The target is a MoaD/ThiS family protein from a Deltaproteobacteria bacterium.

Target sequence: MTVKAVLSALQFRKVLPHTERTLEISLPDNSTVKYVVQKLSEKVGIDIEELLKSKKVVIILKNRVLQYEEEADHKLSEGESLIFINPLIGG

Starting minibinder sequence: NNGQYKEAAIYLFYNALQEPSEKEFEKIKKAVFDLAKKKISPEEIDKLFENLHKKGKIKELVKFLSKALDGKSSKDIKEFSKILQKILEERNQ

Predicted structure:
Amino acid sequence: MTVKAVLSALQFRKVLPHTERTLEISLPDNSTVKYVVQKLSEKVGIDIEELLKSKKVVIILKNRVLQYEEEADHKLSEGESLIFINPLIGG
Amino acid sequence: NNGQYKEAAIYLFYNALQEPSEKEFEKIKKAVFDLAKKKISPEEIDKLFENLHKKGKIKELVKFLSKALDGKSSKDIKEFSKILQKILEERNQ
Repeated sequence: MTVKAVLSALQFRKVLPHTERTLEISLPDNSTVKYVVQKLSEKVGIDIEELLKSKKVVIILKNRVLQYEEEADHKLSEGESLIFINPLIGG
Repeated sequence: NNGQYKEAAIYLFYNALQEPSEKEFEKIKKAVFDLAKKKISPEEIDKLFENLHKKGKIKELVKFLSKALDGKSSKDIKEFSKILQKILEERNQ
């Protein structure tokens, strides 16, 4: 299966050239968000899981903010896009 | 409920306004104008966006967007979000 990752958060923009910030990833069927996060981290040399756990970065999936600590085992579908962005910090 | 879709749209909007090109900025303004259902004139929305973005007051633009999203269907919010997602994706090409 194939998914798209869009690495738009500041933590990616400051170290990756723009040509490496949108990635298509070939995965086994039934791959989870956690598995994709691990593969992306290996590919770009950035600990993405730490950014998600510290809430410096969030994933947009299916037009909503994915709650990573609760949904890391969510199974992905063919052609889905994961958008990695900075949340708006209130106040 | 629509709260999750509103939150995603707001985050996408905030990120799309980080270092936008002129073309991207115009697309974002148009998307918000269309969402507001012409409660604001084209001239007023141009002034609002130019003035607040130039001053770095993106949170005030987010406040305007949040109000414009109130009462919108999930379909309308998702269409708005897809425009922003496409901007972010194409920005990386």

Every structure and every verdict on binding here comes from computed predictions of the interface, not from measurement.

The first round changes binder Gln4 to Arg, Tyr14 to Arg and Leu88 to Ile. Against the target, this variant is predicted to perform far worse than the starting design, which remains the incumbent. Gln4 rests against target Arg64. Arginine there forms a salt bridge with target Glu71 but brings its positive charge close to Arg64, a plausible source of repulsion. Position 14 shifts from target Leu88 to Ile89, and binder Asn15 loses its hydrogen bond to the target backbone. No single replacement can be blamed.

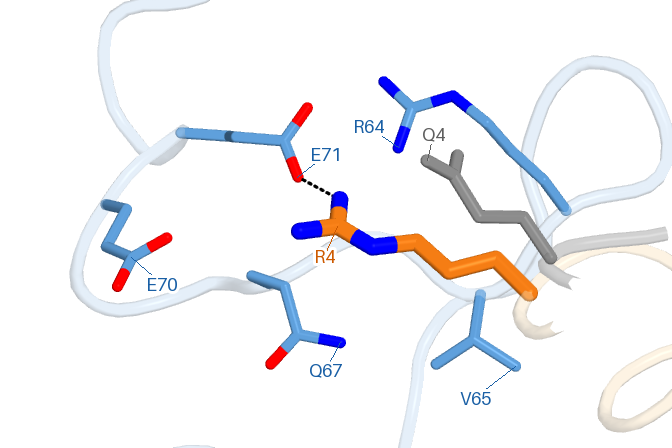
Binder Gln4 to Arg, with the old side chain in gray, the new one in orange, and target Arg64, Gln67 and Glu71 among the residues in blue. In every panel, a dashed line is a polar contact in that particular model; the text goes by what most predictions agree on, which may be fewer bonds.

The second round changes binder Glu7 to Gln, Leu52 to Tyr and Lys78 to Gln. The set is likely an improvement and becomes the incumbent. Lys78 only lies against target Asn63, whereas glutamine also hydrogen-bonds to it. Amides pair well because each can both donate and accept, which may explain the gain, although the replacement is not tested alone. Position 7 stays on target Val65, and position 52 makes no lasting target contact.

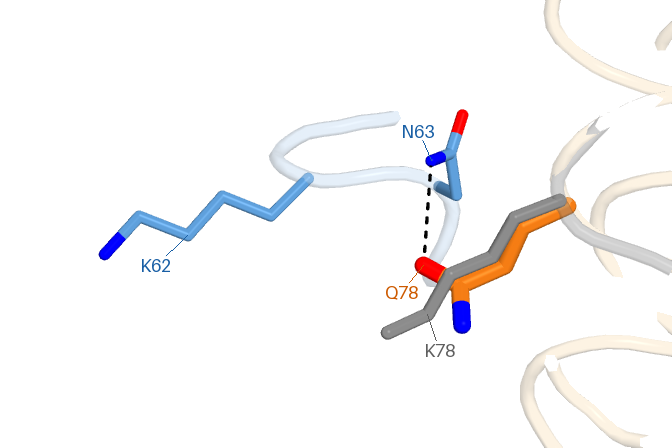
Binder Lys78 to Gln, beside target Lys62 and Asn63.

With binder Ile10 to Thr and Val62 to Ser, predicted recognition of the target is about equal to that of the incumbent, which is retained. Valine's nonpolar contact with target Leu88 gives way to a serine that touches target Gly90 and hydrogen-bonds to the backbone of Gly91, perhaps an even exchange. Position 10 only grazes target Leu88 in either form.

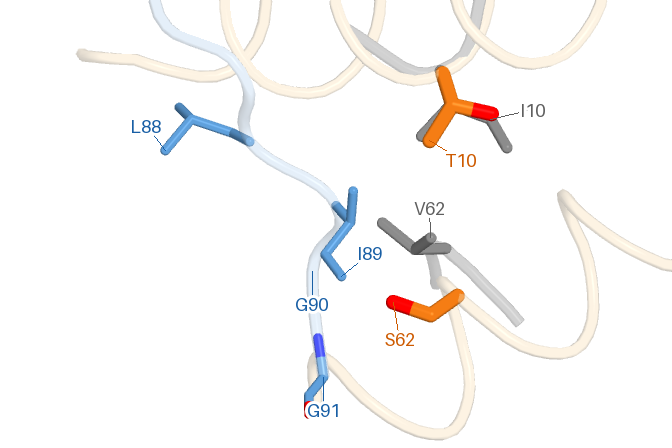
Binder Val62 to Ser and Ile10 to Thr, with target Leu88 through Gly91.

The variant with binder Gln4 to Ile and Tyr14 to Leu is computed to perform on par with the incumbent and is set aside. Ile4 settles against target Arg64, which glutamine only brushes in the incumbent, and Leu14 keeps tyrosine's contact with target Leu88. Binder Val62 loses that same leucine. An aliphatic side chain at position 14 thus seems tolerable in this setting.

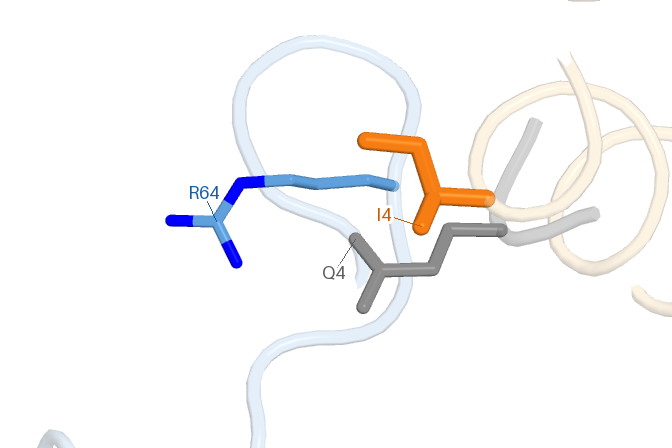
Binder Gln4 to Ile, next to target Arg64.

Changing binder Gln78 to Met and Gln85 to Ile is likely a wash, so both glutamines stay. The new side chains preserve packing against target Asn63 and Ile83, respectively, but give up the glutamines' hydrogen bonds to Asn63. Those bonds appear dispensable here, possibly because nonpolar contact compensates, which cautions against crediting the second round to a hydrogen bond alone.

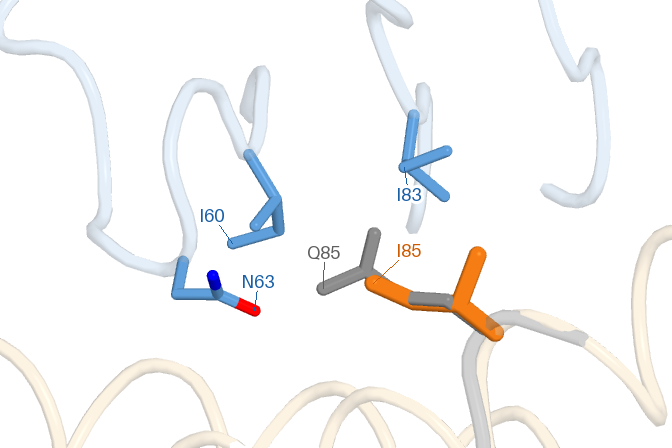
Binder Gln85 to Ile, among target Ile60, Asn63 and Ile83.

In the sixth round, with binder Leu12 to Tyr and Val62 to Glu, modelled recognition is far poorer than in the incumbent. Leu12 sits against target Ile60 and Ile85, while the larger tyrosine meets Ile60 and Ile83, and binder Gln85 loses its hydrogen bond to target Asn63. Glu62 places a charge against the nonpolar target Leu88. Either crowding or misplaced polarity could account for the decline.

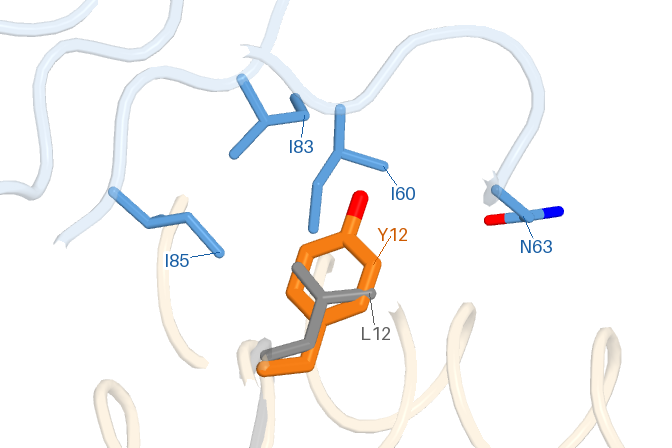
Binder Leu12 to Tyr, with target Ile60, Asn63, Ile83 and Ile85.

The variant with binder Asn15 to Ser and Leu88 to Tyr is expected to perform far worse than the incumbent. Serine still touches target Ile85 but lacks asparagine's hydrogen bond to the backbone of target Asn86, probably because it is too short. Binder Leu88 only skims the target, whereas tyrosine presses against target Ser8, so added bulk may share the blame.

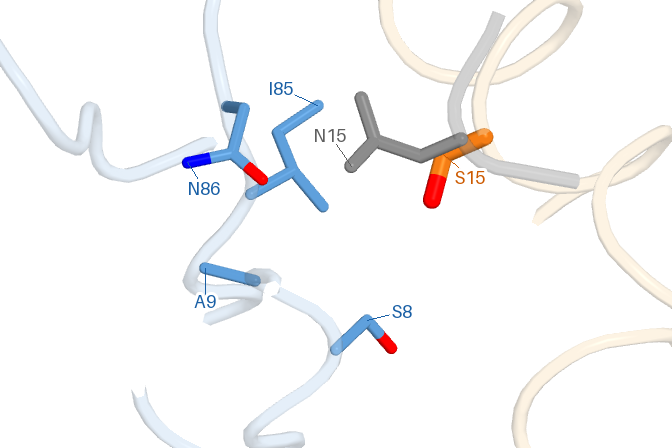
Binder Asn15 to Ser, near target Ser8, Ile85 and Asn86.

Changing binder Ala8 to Ile and Lys82 to Ser is likely a large setback. Alanine, in the first helix, fits against target Ile60 and Arg64. Isoleucine also reaches target Asn63, but binder Tyr5, Gln7 and Leu12 lose contact with target Arg64, Val65 and Ile60, respectively. The branched side chain may act as a wedge under the helix. Position 82 has little contact to lose.

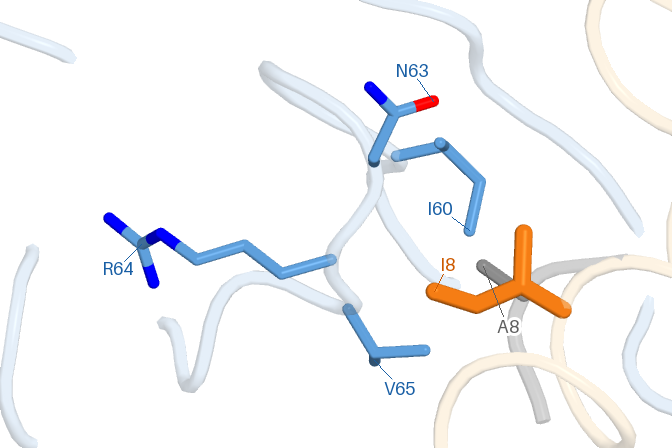
Binder Ala8 to Ile, with target Ile60, Asn63, Arg64 and Val65.

The ninth round changes binder Glu19 to Lys, Ser81 to Glu and Gln85 to Tyr. Predicted recognition is far poorer than in the incumbent. Reversing the charge at loop position 19 removes a salt bridge to target Arg13. Tyr85 stays on target Ile83 but hydrogen-bonds to target Ser81 instead of Asn63, against which binder Glu81 now rests. The lost charge pair and the added bulk are both plausible causes.

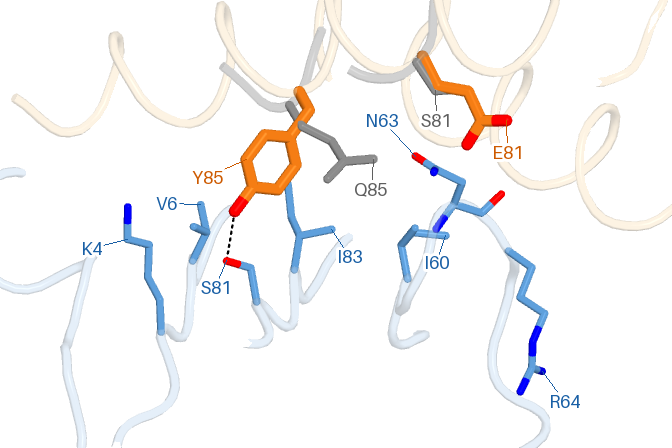
Binder Gln85 to Tyr and Ser81 to Glu, around target Asn63, Ser81 and Ile83.

The variant with binder Lys59 to Arg and Glu89 to Ile is predicted to perform better than the incumbent and takes its place. Position 59 has no stable target contact before or after. Glu89 touches target Lys4 and Val6 and forms a salt bridge with the lysine, yet isoleucine hardly reaches either. Nearby, binder Asn92 gains contact with target Val6 and a hydrogen bond to Ser8 while losing one to Thr22, and binder Tyr14 gains target Pro87. The replaced residues' own contacts do not explain the benefit, which may be indirect.

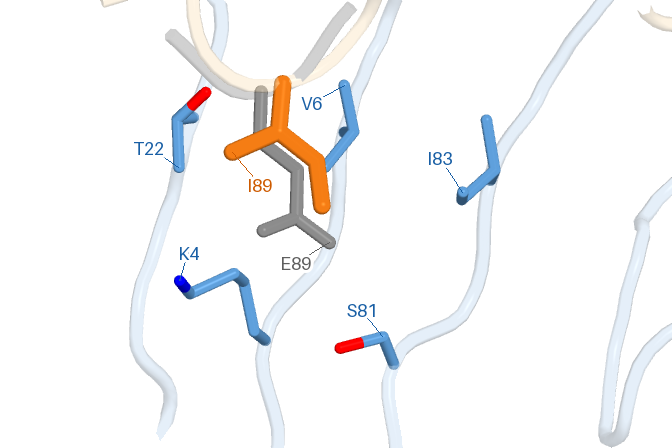
Binder Glu89 to Ile, near target Lys4, Val6 and Thr22.

Changing binder Tyr5 to Ser, Asn92 to Val and Gln93 to Asp is likely a major setback. Serine gives up the ring's packing against target Asn63 and Arg64. Val92 touches target Arg21 and Thr22 but loses asparagine's hydrogen bonds to them and to Ser8, while Asp93 loses the backbone bonds to target His18. Both ends of the binder shed contacts, so their contributions cannot be separated.

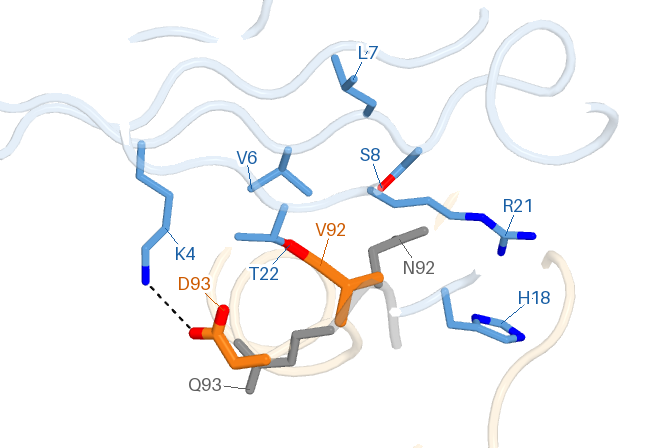
Binder Asn92 to Val and Gln93 to Asp, with target Ser8, His18, Arg21 and Thr22.

With binder Ala8 to Ile, Glu19 to Tyr and Leu88 to Phe, computed recognition is far poorer than in the incumbent. The variant cannot be placed reliably on the target, so its contacts are unknown. In the incumbent, Ala8 lies against target Arg64 and Glu19 pairs with target Arg13, which makes crowding and the loss of charge reasonable guesses.

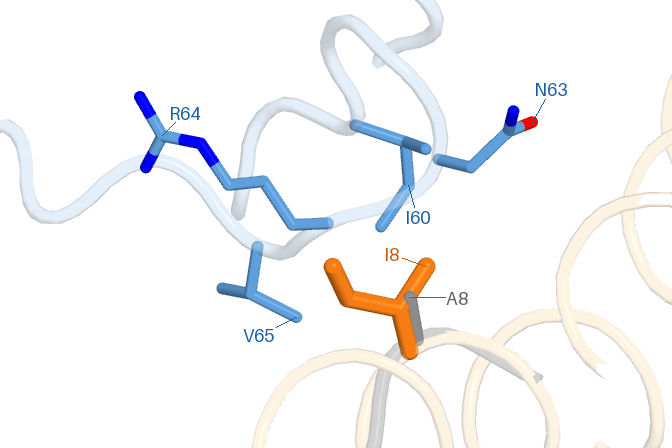
Binder Ala8 to Ile, overlaid on the incumbent's pose beside target Ile60, Asn63, Arg64 and Val65.

The thirteenth round changes binder Tyr14 to Leu and Glu19 to Met, and the variant is predicted to perform worse than the incumbent. Leucine keeps target Leu88 but not Pro87, and neutral methionine cannot form the salt bridge to target Arg13. The tolerance of Leu14 in the fourth round points toward position 19, although tyrosine had no Pro87 contact to lose then.

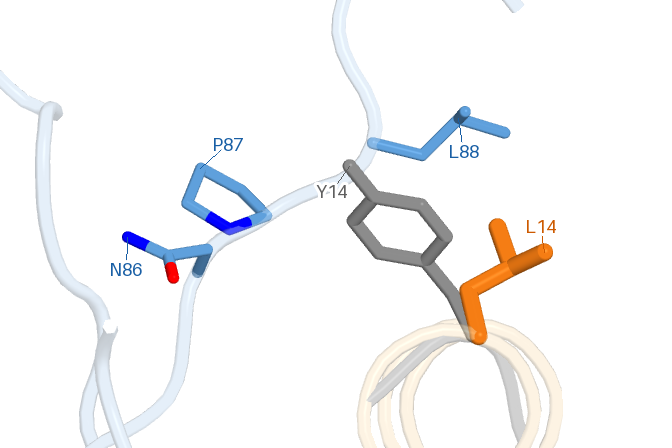
Binder Tyr14 to Leu, beside target Asn86, Pro87 and Leu88.

Changing binder Gln7 to Lys, Ala8 to Arg and Gln85 to Ile is likely a large setback. Lys7 leaves target Val65. Arg8 spreads over target Asn63 through Val65 and hydrogen-bonds to the Asn63 backbone, but binder Gln4, Tyr5 and Tyr11 all lose contacts. Ile85 drops the hydrogen bond to target Asn63, as was tolerated earlier, so suspicion falls on bulk and positive charge near target Arg64.

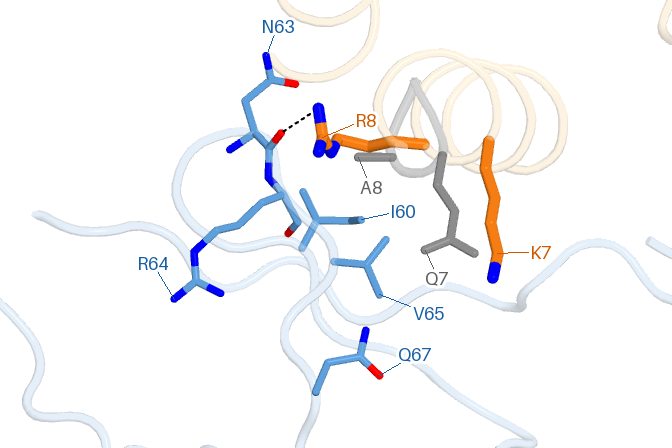
Binder Ala8 to Arg and Gln7 to Lys, with target Asn63, Arg64 and Val65.

With binder Val62 to His and Asn92 to Gln, modelled recognition is far poorer than in the incumbent. Histidine retains little of valine's contact with target Leu88. Glutamine still touches target Arg21 but makes none of asparagine's hydrogen bonds, and binder Gln93 loses its backbone pairing with target His18. An extra methylene may be enough to put the amide out of register.

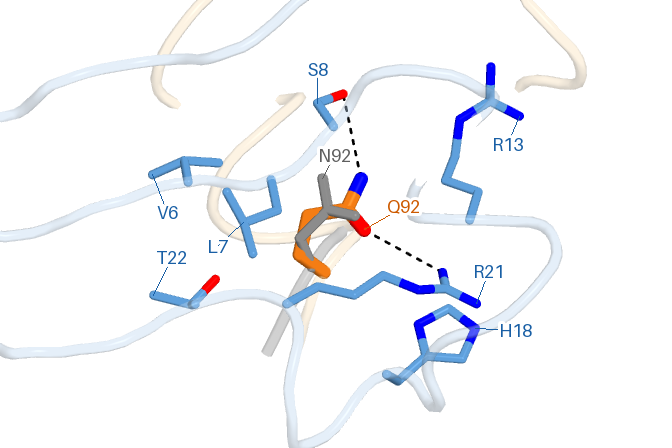
Binder Asn92 to Gln, among target Ser8, His18, Arg21 and Thr22.

The variant with binder Ala8 to Met and Gln93 to Phe is expected to perform worse than the incumbent. Methionine reaches beyond target Arg64 to Ile60, Asn63 and Val65, but binder Gln4, Tyr5 and Gln7 lose contacts, again suggesting a wedge. Phe93 exchanges backbone hydrogen bonds with target His18 for packing against target Lys4 and Thr22.

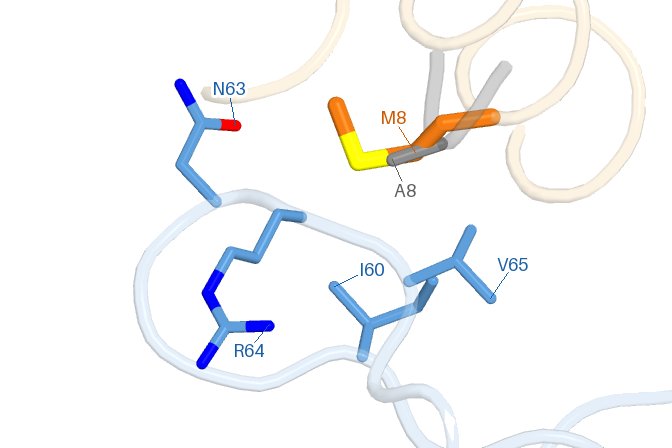
Binder Ala8 to Met, with target Ile60, Asn63, Arg64 and Val65.

The best predicted design is that of the tenth round, which carries Glu7 to Gln, Leu52 to Tyr, Lys59 to Arg, Lys78 to Gln and Glu89 to Ile.

Final sequence: NNGQYKQAAIYLFYNALQEPSEKEFEKIKKAVFDLAKKKISPEEIDKLFENYHKKGKIRELVKFLSKALDGKSSKDIQEFSKILQKILIERNQ

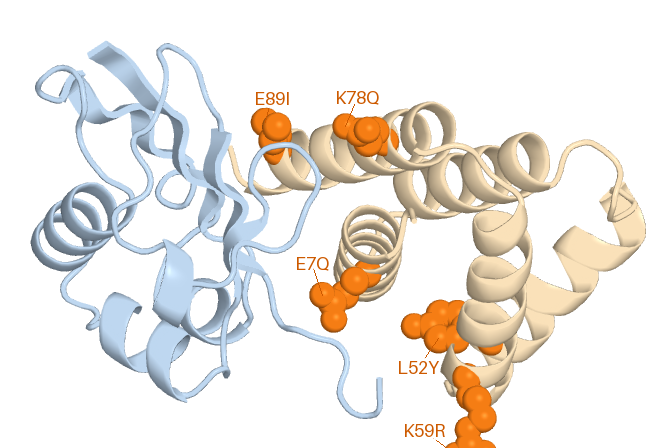
The final complex, with the target in pale blue, the binder in pale orange and side chains that differ from the start as orange spheres.

The predictions favor a binder whose first helix lies close against the target's nonpolar surface. That means a small residue at position 8, Tyr11 on target Val58, Val65, Pro87 and Leu88, Leu12 on target Ile60 and Ile85, and tyrosines at positions 5 and 14. Around this patch they favor well-placed polar groups: Asn15 at the backbone of target Asn86, an acidic residue at position 19 opposite target Arg13, and Asn92 and Gln93 bonding to target Ser8, His18, Arg21 and Thr22. Binder positions 78 and 85, facing target Asn63 and Ile83, accept glutamine or nonpolar side chains of similar size, and position 62 accepts valine or serine.

Because the replacements come in groups, each preference is an inference. On that evidence, the predictions disfavor bulk at binder position 8, aromatic rings at 12 and 88, positive charge near target Arg64, and any new contact gained at the expense of the hydrogen bonds made by binder Asn15 and Asn92.